Nanobody swaps against a bacterial DUF5615 domain-containing protein

The nanobody covers a mixed surface on this DUF5615 domain-containing protein: a helix with glutamates beside a phenylalanine, a loop with a hydrophobic leucine-proline-methionine stretch, and a strand presenting aspartate and leucine. Every structure and binding outcome here is computed, and none is measured.

Target sequence: MKFLIDAQLPRRFCDWLALAGHDALHTLDLPMGNRTTDAEIIEFADGQDRIVVTKDDDFVQSHLVHGQPRRLLLVATGNISNRELEILMNKNLLNITTALDTSHYVEVGREKLVCHG

Starting nanobody: EVQLVESGGGVVQPGGSLRLSCAASGFTFEINFMYWYRQAAGIERELIASISSRGITNYVDSVKGRFTISRDNSENTMYLQMNSLRAEDTGLYYCTAFIVRSSSSGTATPAAYWGQGTLVTVSS

In silico complex, binder last:
Amino acid sequence: MKFLIDAQLPRRFCDWLALAGHDALHTLDLPMGNRTTDAEIIEFADGQDRIVVTKDDDFVQSHLVHGQPRRLLLVATGNISNRELEILMNKNLLNITTALDTSHYVEVGREKLVCHG
Amino acid sequence: EVQLVESGGGVVQPGGSLRLSCAASGFTFEINFMYWYRQAAGIERELIASISSRGITNYVDSVKGRFTISRDNSENTMYLQMNSLRAEDTGLYYCTAFIVRSSSSGTATPAAYWGQGTLVTVSS
Repeated sequence: MKFLIDAQLPRRFCDWLALAGHDALHTLDLPMGNRTTDAEIIEFADGQDRIVVTKDDDFVQSHLVHGQPRRLLLVATGNISNRELEILMNKNLLNITTALDTSHYVEVGREKLVCHG
Repeated sequence: EVQLVESGGGVVQPGGSLRLSCAASGFTFEINFMYWYRQAAGIERELIASISSRGITNYVDSVKGRFTISRDNSENTMYLQMNSLRAEDTGLYYCTAFIVRSSSSGTATPAAYWGQGTLVTVSS
């Protein structure tokens, strides 16, 4: 699967996805880096058929109201350490990607996975 | 082959205006974000503006309100309208395409492609 990781998530998130055989880009690797706006993230991701991965509810609102980004993974864990996030993602990645095959909007929490639509 | 050719540079007095052009070929222009960078002598290239495929613009603070980036997808051309030019705007201006290609293994391979640059000199 192809992903675009929002700047509020760690750059090593891309490494976790890459080790599982996925194509992952981080927003900080784009030329504008931290200056890249939400609208630019959405357009870049949708133009390349990438799933936007974010902690930011604003992407959820845009997905629900405008259908953009077309594909979304919300990390709804609250504040956790990068180690806790790594453990969560490694444990659940197959379930997350299986859910993303059938749902355009998936939410991963500390204890559950929620598929929307 | 990706080709980017800048034009429109020249000598202008402070407060003056210039319009730069970038003719693009060798890739699908209309689906890619495009960028302007500049480089003053002895300094690293700095990003100054970007424009998305749909025309969403982004500027660094030093040029915001003075420079306008635009594109014409039917002509595969990007523009930079530079107004209220200052001595510190002097430099070599580059058109840049940031292109991401996926390999068969699914690994992203982003690459930046550059033109030769067009010189802008702001002097009295």

Numbering is sequential along each chain, and residues belong to the nanobody unless assigned to the target. At the start, F33 in CDR1 lies against target E40, E43 and F44, while CDR2 hydrogen-bonds to both glutamates. Y35, framework L47 and CDR3's F98 gather around target P31, and CDR3 reaches on to target D23 and L25. Each mutant is built on the current lead, initially this design, and compared with it.

1. S53A+A108S scores above the starting design. In CDR2, A53 gives up a side-chain hydrogen bond to target E43 but keeps the backbone one. In CDR3, where alanine only grazes target D23 and R50, S108 hydrogen-bonds to both and adds a backbone bond to the aspartate. V100 also gains contact with target Q48. A small hydroxyl suits this charged pair and plausibly outweighs the loss at 53, though neither swap is tested alone. This mutant becomes the current lead.

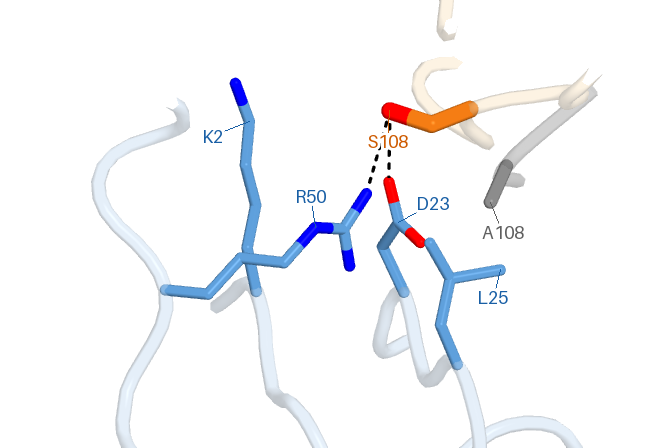
A108S beside target K2, D23, L25 and R50, with the old side chain gray, the new one orange and target residues blue. In every panel, a dashed line is a polar contact in that particular model; the text follows the consensus of the predictions, so the two can differ.

2. F33W+F98L is predicted to weaken binding. W33 covers the same target residues as phenylalanine: E40, E43 and F44. L98 keeps target P31 but loses target L30 and F44, although V100 picks up the latter. Leucine may be too small to bridge the loop and helix as the ring does. Neither swap is kept.

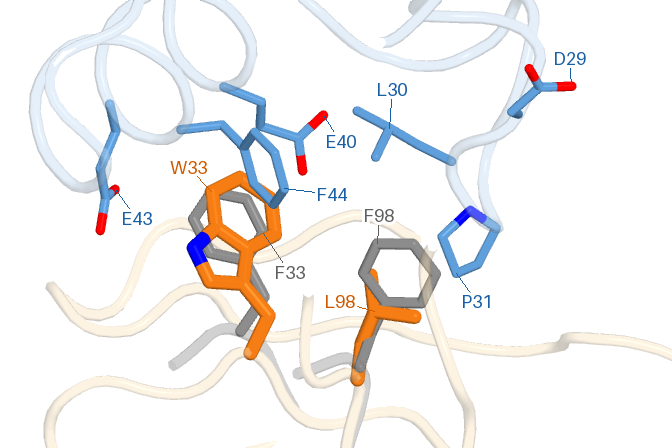
F33W+F98L among target L30, P31, E40, E43 and F44.

3. F33W+R54K scores about level with the current lead, which stays. Tryptophan again reproduces the contacts of phenylalanine. In CDR2, K54 rests on target E43 and bonds to it through the backbone, as arginine does. Both swaps conserve side-chain character, aromatic or positive, which fits the lack of change.

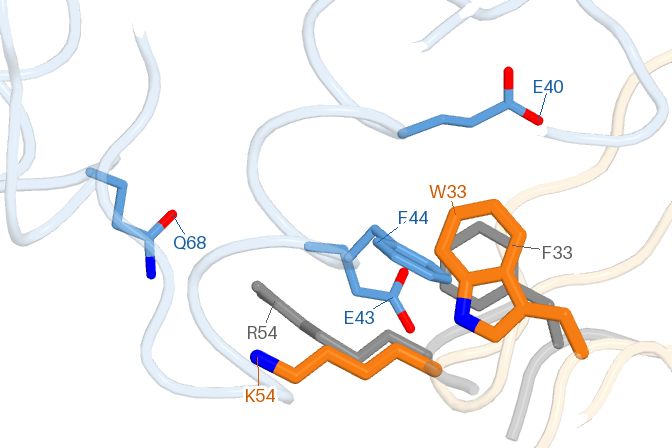
F33W+R54K with target E40, E43, F44 and Q68.

4. For N58Y+V100Y, the predicted effect is strongly negative. In the current lead, N58 in CDR2 lies against target M32 and hydrogen-bonds to target E40 and the backbone of target R35, while V100 in CDR3 touches target L25 and Q48. The mutant cannot be placed reliably, so its contacts are unknown. Either tyrosine might crowd its site, and both are dropped.

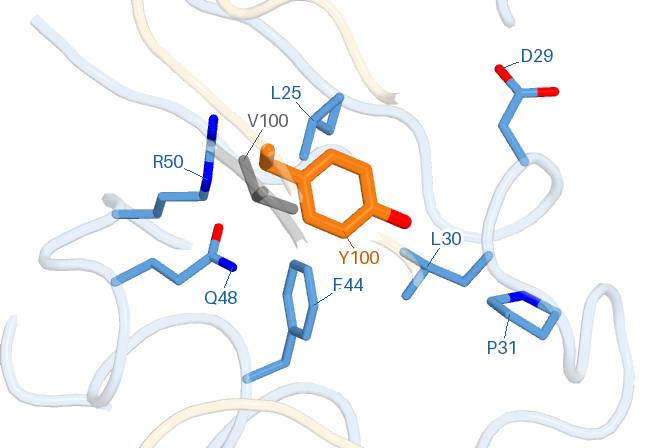
V100Y with target L25, F44, Q48 and R50.

5. I56H+S108Y scores far below the current lead. In CDR2, H56 trades packing against target A39 and E40 for a hydrogen bond to target E43. Y108 leans on target K2 and D23, but the serine's bonds to target D23 and R50 are gone. Tyrosine probably holds its hydroxyl too far out to replace serine's, though the lost packing at 56 may also matter.

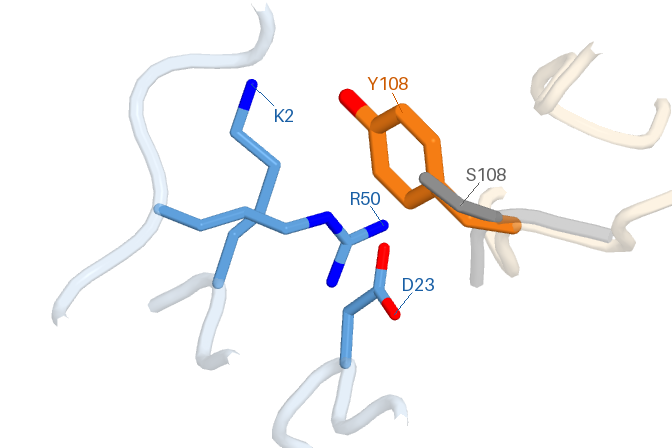
S108Y near target K2, D23 and R50.

6. S50M+N58F, both in CDR2, is predicted to destabilize the complex greatly. M50 keeps target M32 and extends to target E40. F58 also keeps target M32, but its ring cannot make asparagine's hydrogen bonds. In addition, L47 loses target P31 and I56 loses target A39. Surrounding a glutamate with nonpolar groups while removing its bonding partner is a likely cost.

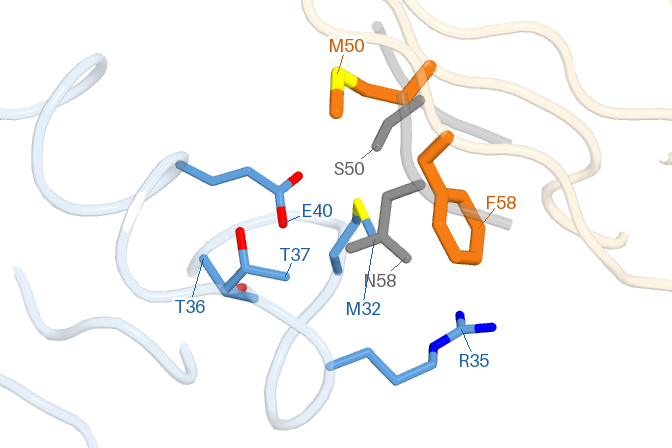
S50M+N58F alongside target M32, R35, T36, T37 and E40.

7. F33W+A112L is predicted to strengthen binding. W33 retains target E40, E43 and F44. In CDR3, L112 just brushes target P31, where alanine has no consistent contact, and I56 now reaches target E43. These small changes do not clearly explain the gain. Extra nonpolar surface near the proline may help, but the credit cannot be divided between the swaps. Both are carried forward in the current lead.

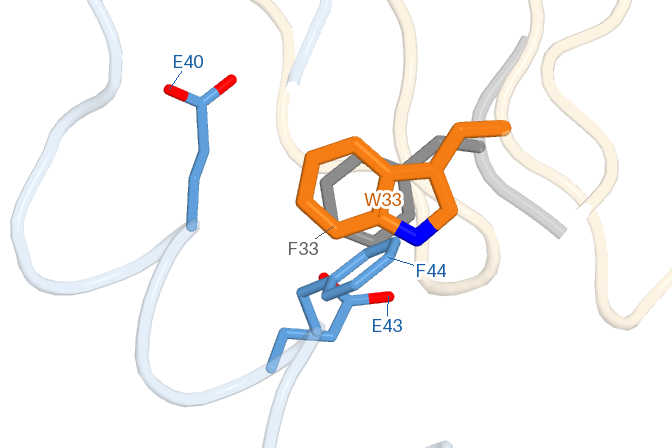
F33W against target E40, E43 and F44.

8. With F98Y+P110L, the predicted effect is large and negative. Y98 keeps target L30 and P31 and hydrogen-bonds to the backbone of target D29, but leaves target F44. Further along CDR3, L110 keeps target L25 and adds target D29. The new contacts may not repay the loss of aromatic packing, or CDR3 may need the stiffness of proline. The current lead stands.

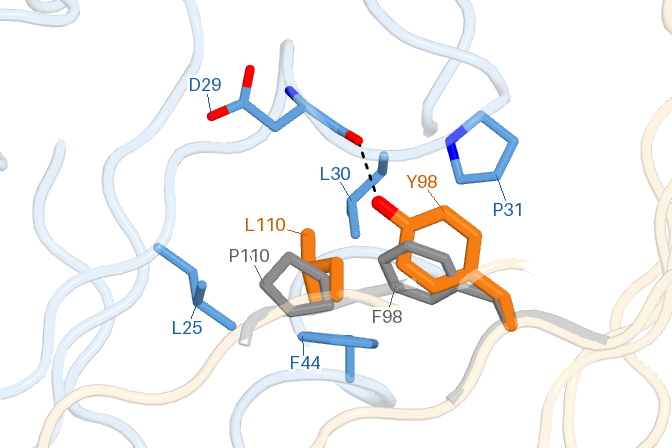
F98Y+P110L with target L25, D29, L30, P31 and F44.

9. W33K+S108Y is predicted to weaken binding sharply. The swaps remove the ring lying across target E40, E43 and F44 and the serine bonded to target D23 and R50. Lysine might seem a good match for the acidic helix, but it lacks the broad face of an aromatic ring. No dependable binding arrangement emerges, so neither swap can be singled out.

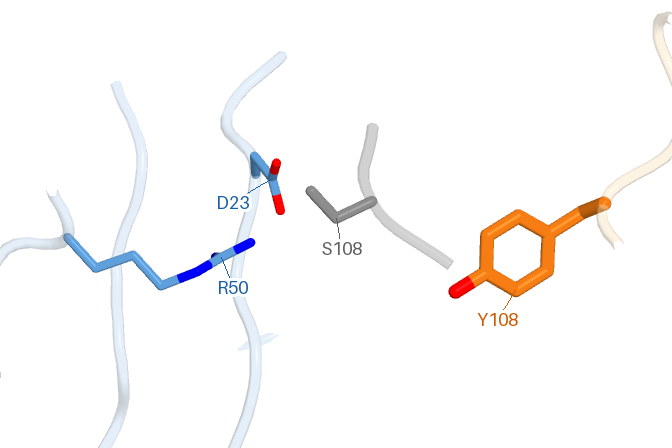
S108Y, overlaid on the pose of the current lead, with target D23 and R50.

10. Y35D+R54Y scores far below the current lead. In CDR1, D35 still touches target P31, and Y54 preserves the packing and backbone bond to target E43. W33, however, loses target E43 and gains target P31. A carboxylate is probably a poor substitute for a ring against proline. Both swaps also make the nanobody more negative, which may be unfavorable opposite an acidic surface.

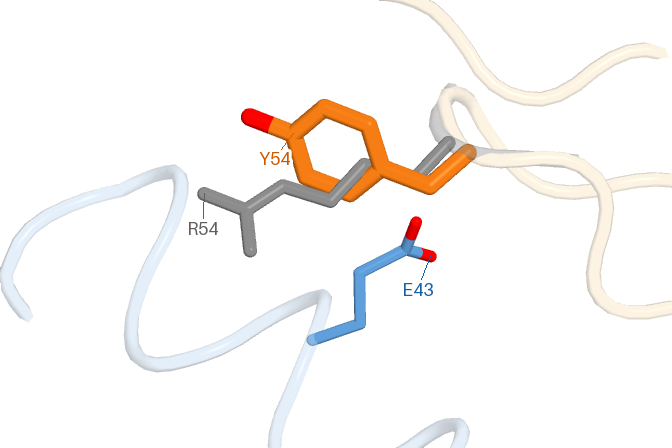
R54Y next to target E43.

11. R54K+V100M leaves predicted binding essentially unchanged. K54 again matches arginine's contacts with target E43. M100 holds target F44 and Q48 but loses valine's contact with target L25, and K64 comes near target R35, a like charge. Position 100 appears to tolerate another nonpolar side chain, but the pair brings no gain and is not adopted.

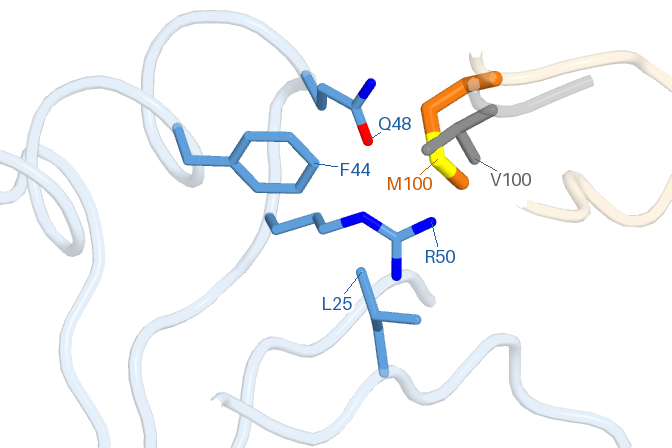
V100M among target L25, F44, Q48 and R50.

12. F98M+S108F is predicted to destabilize the complex severely. M98 reaches the same target residues as phenylalanine: L30, P31 and F44. F108 merely rests on target D23, with no hydrogen bond to it or to target R50. The contacts point to position 108 as the likelier cause, although methionine may also fit less snugly than a ring.

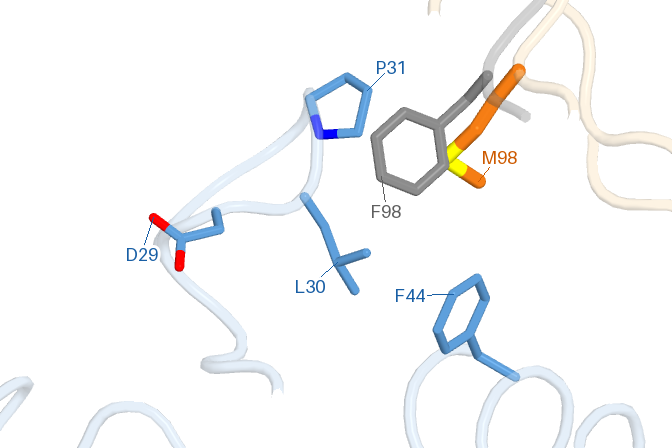
F98M beside target D29, L30, P31 and F44.

13. Y35W+S108A has a strongly negative predicted effect. The mutant's position on the target is too uncertain for its contacts to be read. Alanine lacks the hydroxyl that serine offers target D23 and R50, and tryptophan may be too bulky for tyrosine's place against target P31. Either could contribute.

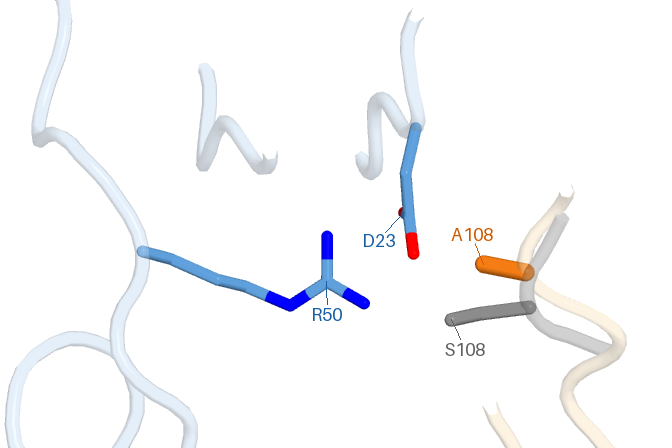
S108A with target D23 and R50.

14. Y35E+P110M scores below the current lead. E35 stays on target P31, and M110 adds target D29 to the existing contact with target L25. W33 loses target E43, just as it does with aspartate at 35. The repeat suggests that an acid here unsettles the neighboring tryptophan, though replacing proline may have its own cost.

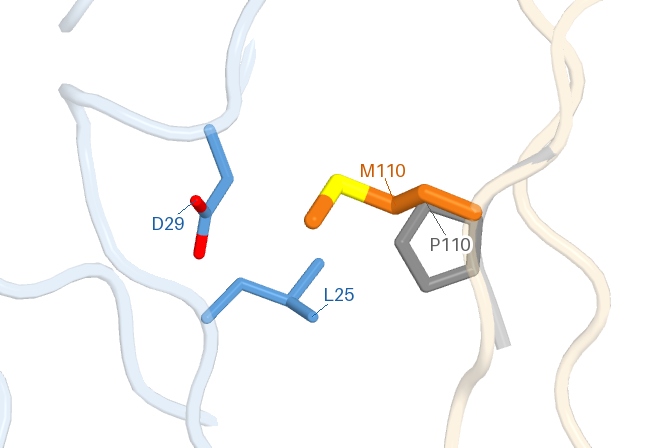
P110M near target L25 and D29.

15. A53R+S108A is predicted to weaken binding greatly. R53 keeps the backbone bond to target E43, packs against that residue and adds a hydrogen bond to the backbone of target G47. A108 touches target L25 instead of bonding to target D23 and R50, and I56 loses target E40. The serine's bonds seem to outweigh anything arginine adds, though arginine could itself disturb CDR2.

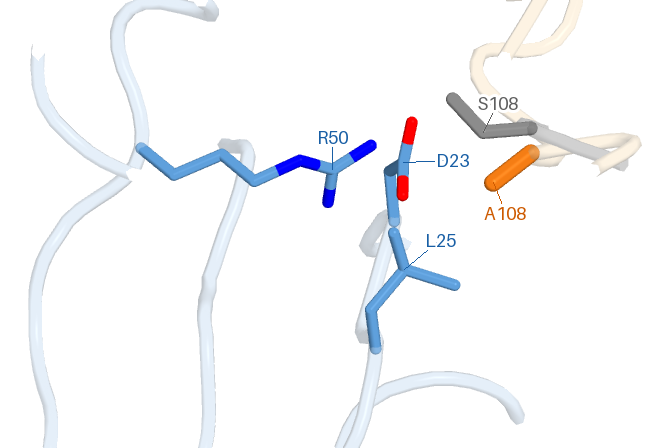
S108A alongside target D23, L25 and R50.

16. N58K+T107P scores far below the current lead. K58 keeps target M32 and the bond to the backbone of target R35, and forms a salt bridge with target E40 in place of asparagine's hydrogen bond. In CDR3, T107 skims target D23, while P107 also skims target A18 and H22. Meanwhile L47, S50 and I56 lose target P31, M32 and A39, respectively. The longer lysine may push this face away despite its favorable charge, or proline may distort the backbone next to S108.

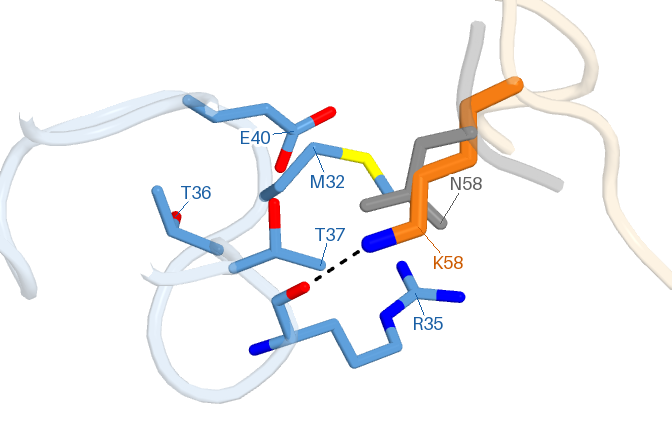
N58K with target M32, R35, T36, T37 and E40.

The best design is mutant 7, carrying F33W+S53A+A108S+A112L. It scores far above the start, and its interface is predicted with confidence.

Final nanobody: EVQLVESGGGVVQPGGSLRLSCAASGFTFEINWMYWYRQAAGIERELIASISARGITNYVDSVKGRFTISRDNSENTMYLQMNSLRAEDTGLYYCTAFIVRSSSSGTSTPALYWGQGTLVTVSS

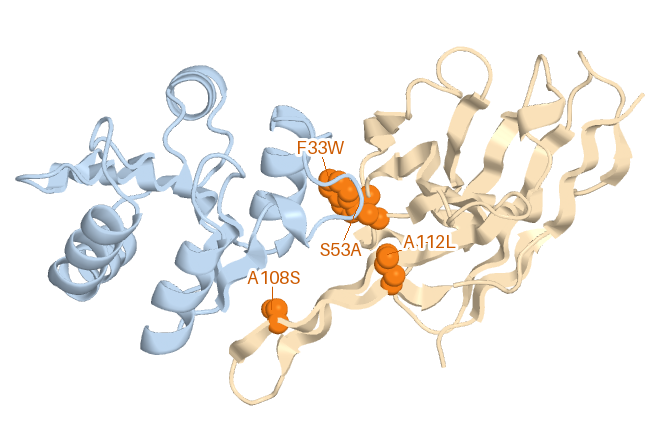
The whole final complex, with the target pale blue, the nanobody pale orange and side chains that differ from the start as orange spheres.

Against this target, the predictions favor compact polar side chains at two hydrogen-bonding sites: serine at 108 for target D23 and R50, and asparagine at 58 for target E40 and the backbone of target R35. Every mutant that replaces either scores far lower, though always with a second swap present.

Between these sites, they favor aromatic and nonpolar packing: tryptophan or phenylalanine at 33 on the helix, tyrosine at 35 on target P31, and phenylalanine at 98 spanning target L30, P31 and F44. V100 and P110 cover target L25, with leucine accepted nearby at 112. In CDR2, I56 lies along the helix, while S52 and the backbone at 53 and 54 hold target E43. Arginine or lysine appears to serve at 54. The framework contributes too, with L47 on target P31 and M32, V60 against target R35, and D61 forming a salt bridge to that arginine.

The changes to avoid, as far as paired swaps can show, are larger residues at 58, aromatics or alanine at 108, acids or tryptophan at 35, lysine at 33, and replacement of F98 or P110. An added hydrogen bond or salt bridge does not improve predicted binding in the mutants that also give up established packing.